# Minibinder mutants against an HTH arsR-type domain-containing protein

The target was a bacterial HTH arsR-type domain-containing protein.

Target sequence: MPERIVSRIEPDAMALRALAHPQRLRMLGLLRIDGPATATQLAERMGLNSGATSYHLRQLSRHGFIEEDAARGNARERWWRASHESTITSTAGDDEDAVDAAIAFSQAALHWQVSQMQRAIDRHGQLSPAWRDASTASDFIIPLNAEQAKALTDRLLAVLWEAKQAAPVLGGAYEEGVEPVTYVLHAFPRGSEDQ

Starting binder sequence: MSEEEKEELKKKVSKKLKKEFEEVMKEMEDESLKKVVNSILDEEMSKEYGVKEMLELLLDDLYSTYKYSRRPGVKEDVEKLIKLAERHLKKYE

Backbone model:
């Protein structure tokens, strides 16, 4: 079975700043994970009014993160879909604006990741025995130099990337028993005590 | 007040508001911040949203920018824009 191509977007600094907004990042996440939705459906899920939801969706569309799903839409309802499965952060060397945009996006993305992990913890008891067995909340602290840390991180990312390329497209229809599974990988040195 | 009079008043208020923000932004160097403000106070937005709603959407974006930016100059500029937007929003309370 040939591995599929996972679609990606590399946003510029302006698009990253637009995505560094809690409501827009959450909307993009829901569209990627759950598939196409209308503004009304998203507003209900998120507890937002329709006008604010429509505004945020248009901002996401303006920056290329989502697009209209013409196959589902009609004259009365506009359906939105994520244009890509992944966001790749592009870092422009010493450009201070690009660095700040990347940090802003990373902070907002962390909050989204934490909210998803918290939801998983809250729902643990509702999982089947098979899904509980497949789930983990493991962390590791490993003394490594920078070269060793890069080598380990590269191997872990390669494993996850291979799995993603072999899996069905995110947000689509899945066979019974298949669910989107979230893996969050952060690797960083501890640094000095004062940090 | 007729519908024509209401629409003309809304247009004047929106135009005055945009000019005031443009004046405050003259000395700011952050182009993405200027684009956010200008995109919300745009004539196309005023066709769909009232002035109060535009100010609320602007504040929402400005608060997010303030929260996530780590550059002191950007935070200072955003804070000025937040205060201006909040001042105008009080007129609708």

All structures and binding outcomes described here came from prediction, and none was measured.

## 1. Ser69Pro

The Ser69Pro mutant was predicted to bind more weakly than the starting design. Ser69, in a binder loop, had hydrogen-bonded to target Asp100, and the mutant could not be placed reliably on the target. Proline's rigid ring may have bent the loop out of shape.

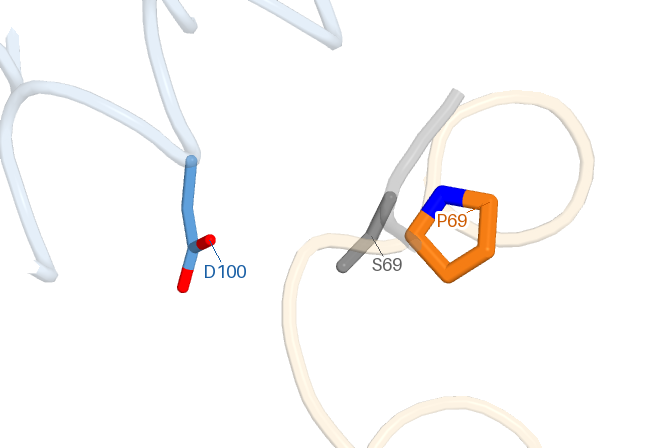
Ser69Pro beside target Asp100, with the old side chain in gray, the new one in orange and the target residue in blue. Only one of the repeated predictions is pictured each time, with dashes for its possible hydrogen bonds; the description keeps to bonds found in a majority of the models.

## 2. Leu57Pro + Arg71Lys

Leu57Pro + Arg71Lys was computed to be unfavorable relative to the start. Binder Leu57, in helix 3, had rested against target Ala52 and Tyr55, while binder loop residue Arg71 lay against target Asp100, near the like charge of target Arg17. No dependable complex emerged. Proline tends to break helices, making it the likelier culprit, but the two mutations were not separated.

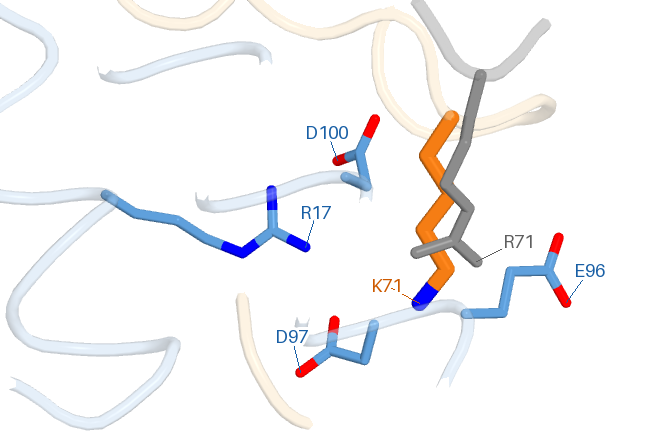
Arg71Lys with target Arg17, Glu96, Asp97 and Asp100.

## 3. Glu48Lys + Asp61Asn

With Glu48Lys + Asp61Asn, the binder was predicted to bind far more weakly than the start. Its loop residue Glu48 had formed a salt bridge with target Arg58, and its Asp61, in helix 3, had paired with target Arg24 and hydrogen-bonded to target Tyr55. The mutant's placement was uncertain. Reversing one charge and removing the other probably left it poorly matched to these arginines.

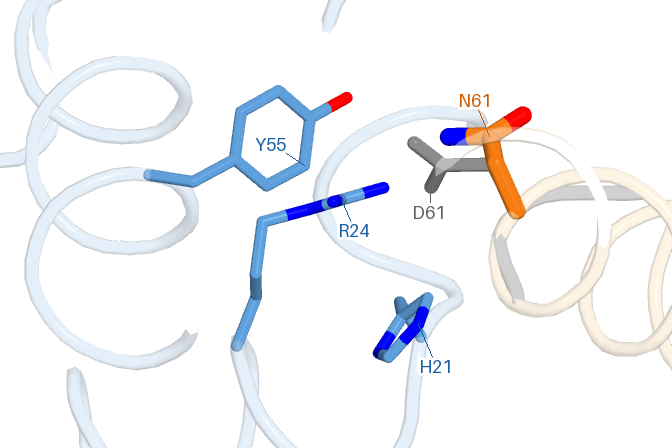
Asp61Asn with target His21, Arg24 and Tyr55, the mutant overlaid on the earlier design's pose.

## 4. Tyr68Gly

Tyr68Gly left predicted binding about the same and was not kept. In binder helix 3, Tyr68 had contacted target Pro22, Ala104, Gln107, Ala108 and His111, with a hydrogen bond to the histidine. Glycine only grazed target Asp100 and Ala104. Binder Arg70 also lost contact with target Gln107, but binder Arg71 gained a salt bridge to target Glu96, which may have offset the losses.

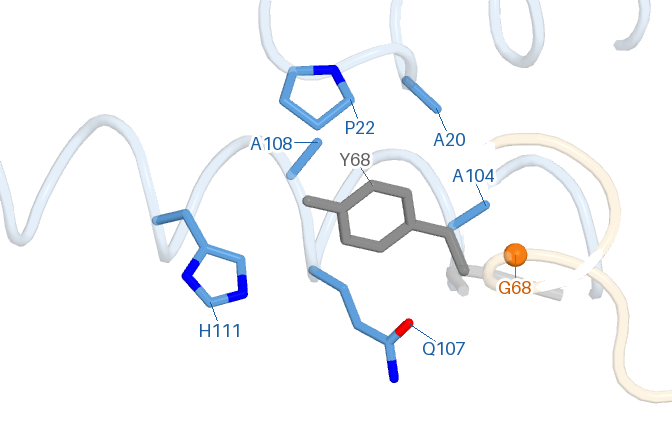
Tyr68Gly among target Ala20, Pro22, Ala104, Gln107, Ala108 and His111.

## 5. Glu48Thr

Glu48Thr was computed to be roughly neutral against the start. The binder loop's salt bridge to target Arg58 gave way to a marginal contact from the shorter, uncharged threonine, suggesting that this ion pair contributed little.

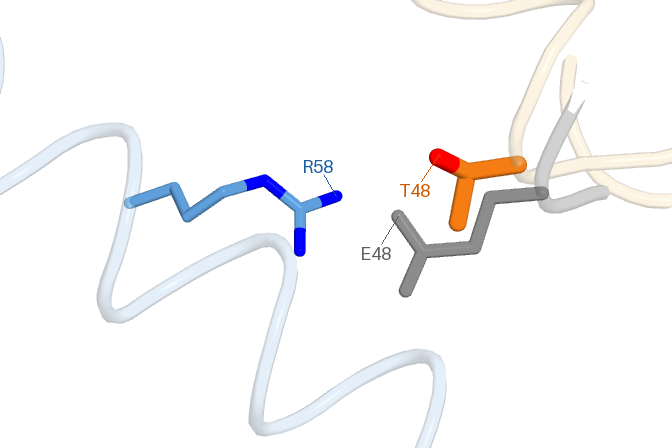
Glu48Thr next to target Arg58.

## 6. Ser69Asn

The Ser69Asn mutant was predicted to bind about as tightly as the start. Asparagine gave up the hydrogen bond to target Asp100 and just brushed target Arg17. That bond thus seemed dispensable, which supported backbone strain as the explanation for proline's effect here.

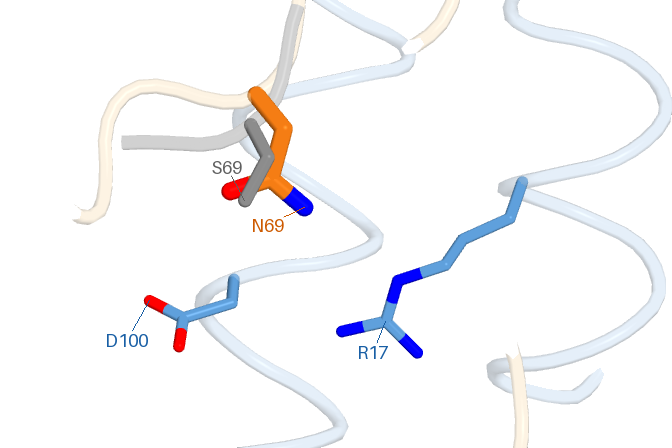
Ser69Asn with target Arg17 and Asp100.

## 7. Leu57Tyr + Asp61His

Leu57Tyr + Asp61His, both in binder helix 3, was computed to be strongly unfavorable compared with the start. No reliable bound arrangement was found. Tyrosine may have been too bulky for leucine's place against target Ala52 and Tyr55, and histidine lacked the negative charge that had paired with target Arg24. Either or both could have been responsible.

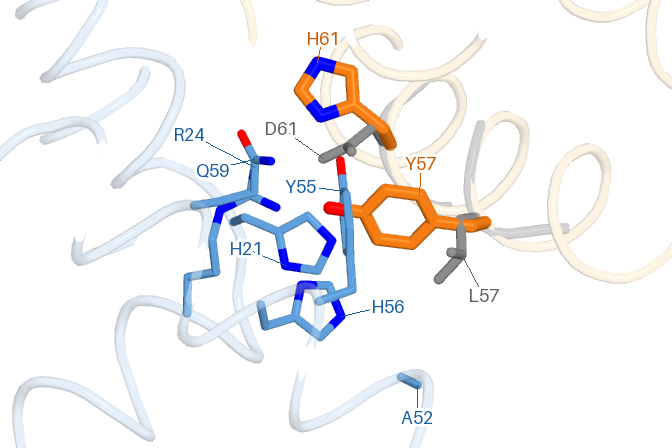
Leu57Tyr + Asp61His overlaid on the earlier design's pose, with target His21, Arg24, Ala52, Tyr55, His56 and Gln59.

## 8. Asp61Thr

Carrying Asp61Thr alone, the binder was predicted to bind much more weakly than the start, and its position on the target became uncertain. Threonine cannot reproduce aspartate's salt bridge to target Arg24. Every mutant lacking binder Asp61 had fared badly, so that bridge, perhaps together with the hydrogen bond to target Tyr55, appeared to anchor helix 3.

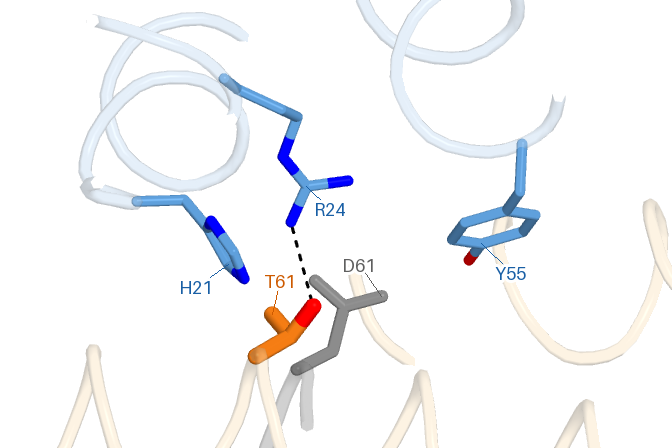
Asp61Thr facing target His21, Arg24 and Tyr55.

## 9. Arg70Ile

Arg70Ile made little difference to computed binding and was set aside. This binder loop residue traded its contact with target Gln107 for nonpolar packing against target Ile103 and a backbone hydrogen bond to target Asp100. Elsewhere, binder Asp30 and Ser32 formed polar links to target Arg17, and binder Arg71 met target Glu96. The contacts did not explain why these additions brought no gain.

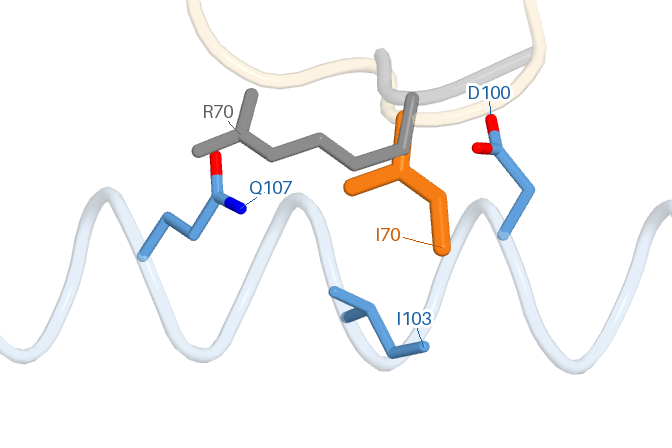
Arg70Ile with target Asp100, Ile103 and Gln107.

## 10. Leu57Ile

Leu57Ile was computed to be highly unfavorable, leaving the start as the best design so far. The mutant gave no trustworthy model of the complex. Isoleucine matches leucine in size and hydrophobic character but branches closer to the backbone, so the fit against target Ala52 and Tyr55 probably depended on side-chain shape.

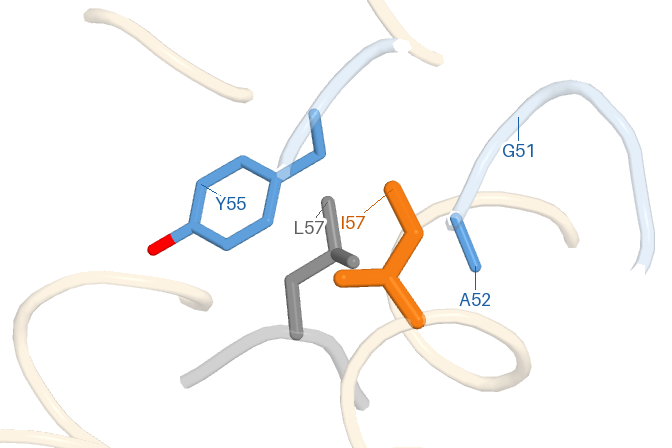
Leu57Ile beside target Gly51, Ala52 and Tyr55.

## 11. Asp30Ser

The Asp30Ser mutant was predicted to bind more tightly and became the best design so far. Asp30, in a binder loop, had sat near target Asp97, another negative charge. Serine hydrogen-bonded to that aspartate instead, plausibly turning repulsion into attraction.

The backbone of binder Glu31 also bonded to target Asp97, and binder Ser32 touched target Ala13 and hydrogen-bonded to target Arg17, whose like charge was no longer close to binder Arg71. Binder Tyr49 lost its hydrogen bond to target Arg58, and binder Leu57 its contact with target Ala52.

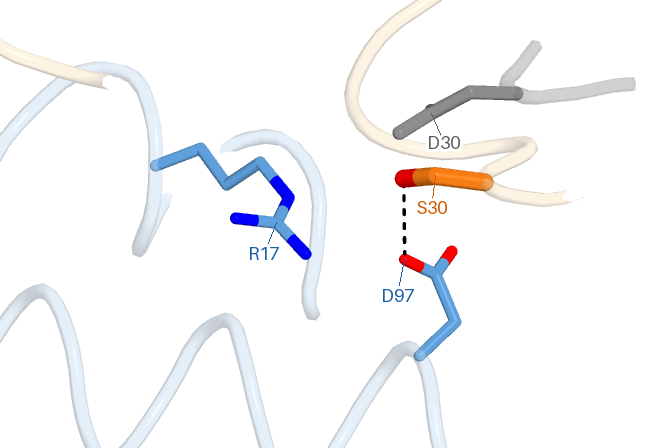
Asp30Ser with target Arg17 and Asp97.

## 12. Ser69Arg

Added to the Asp30Ser design, Ser69Arg was computed to be unfavorable and was dropped. The arginine formed salt bridges with target Asp97 and Asp100 but pressed against the positively charged target Arg17. Binder Glu31 and Ser32 lost their backbone hydrogen bonds to target Asp97, and the serine left target Ala13, although binder Tyr49 regained its bond to target Arg58. Repulsion and competition for target Asp97 may have outweighed the new bridges.

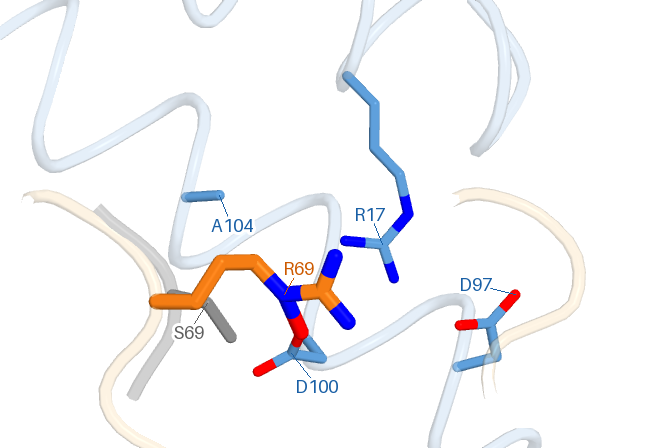
Ser69Arg among target Arg17, Asp97, Asp100 and Ala104.

## 13. Glu43Ile + Thr65Leu

With Glu43Ile + Thr65Leu, the Asp30Ser design was predicted to bind far more tightly, and both mutations were carried forward. Glu43, in binder helix 2, had made no consistent target contact, whereas isoleucine nestled against target Tyr55, Arg58, Gln59 and Arg62. In binder helix 3, Thr65 had scarcely reached target Arg17, and leucine packed against it.

Binder Val36 gained contacts with target Arg17 and Ala18, and binder Ser39 hydrogen-bonded to target His63, while binder Ile40 and Met45 came away from target Tyr55. The new nonpolar side chains probably helped by covering the tyrosine ring and the hydrocarbon stems of the arginines, though neither mutation was tested alone.

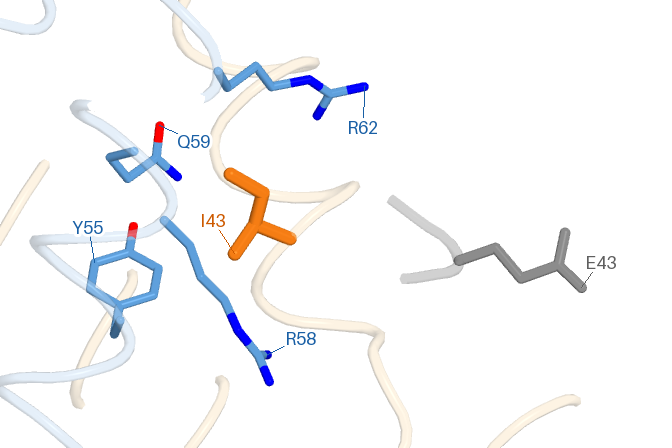
Glu43Ile with target Tyr55, Arg58, Gln59 and Arg62, the old binder overlaid on the new pose.

## 14. Glu44Ala

Glu44Ala was computed to be favorable and joined the best design so far. Glu44, in binder helix 2, had leaned on target Tyr55 and hydrogen-bonded to it, while alanine hardly reached it. Binder Ser39 gained contact with target Arg62, and binder Tyr49 hydrogen-bonded to the backbone of target Gly51. A small, helix-favoring residue may have let its neighbors settle while avoiding the cost of partly burying a charge.

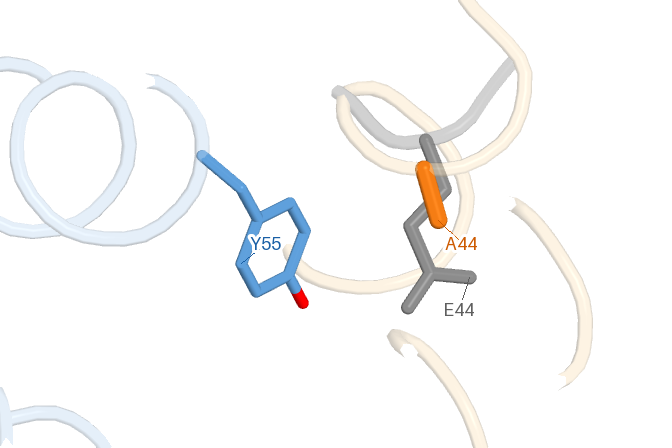
Glu44Ala next to target Tyr55.

## 15. Arg70Glu

The Arg70Glu mutant was predicted to bind about as tightly as the best design so far and was not adopted. Like arginine, glutamate touched target Ile103 and hydrogen-bonded to target Gln107, though it lost the packing on that glutamine and the backbone bond to target Asp100. Binder Ser64 gained a hydrogen bond to the backbone of target Ala20. With positive, nonpolar and negative residues faring alike, charge seemed unimportant at this loop position.

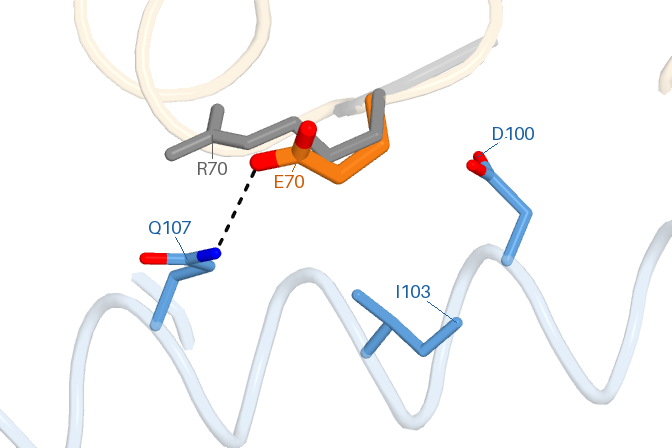
Arg70Glu with target Asp100, Ile103 and Gln107.

## The best design and what the target favors

The best design overall carried Asp30Ser + Glu43Ile + Glu44Ala + Thr65Leu and was predicted to bind far more tightly than the start, with a confidently modelled interface.

Final binder sequence: MSEEEKEELKKKVSKKLKKEFEEVMKEMESESLKKVVNSILDIAMSKEYGVKEMLELLLDDLYSLYKYSRRPGVKEDVEKLIKLAERHLKKYE

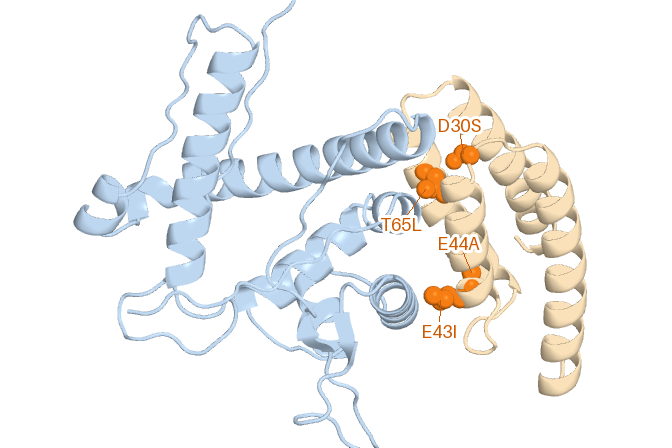
The whole final complex, with the target in pale blue, the binder in pale orange and the side chains that differ from the start as orange spheres.

The predictions favored a binder anchored through helix 3, with aspartate at position 61 facing target Arg24 and Tyr55, and leucine at 57 against target Ala52 and Tyr55. Around that core they favored nonpolar side chains at binder positions 43 and 65, tested only as a pair, over the patch around target Tyr55 and over target Arg17. They also preferred a small residue such as alanine at binder position 44, and an uncharged hydrogen-bond donor such as serine at 30, opposite target Asp97.

Binder positions 48, 68 and 70 tolerated the single mutations tried, so a modelled contact alone did not make a residue essential. The predictions argued against replacing binder Asp61 or Leu57, even with isoleucine for the latter, against proline or arginine at binder position 69, and against a negative charge at binder position 30.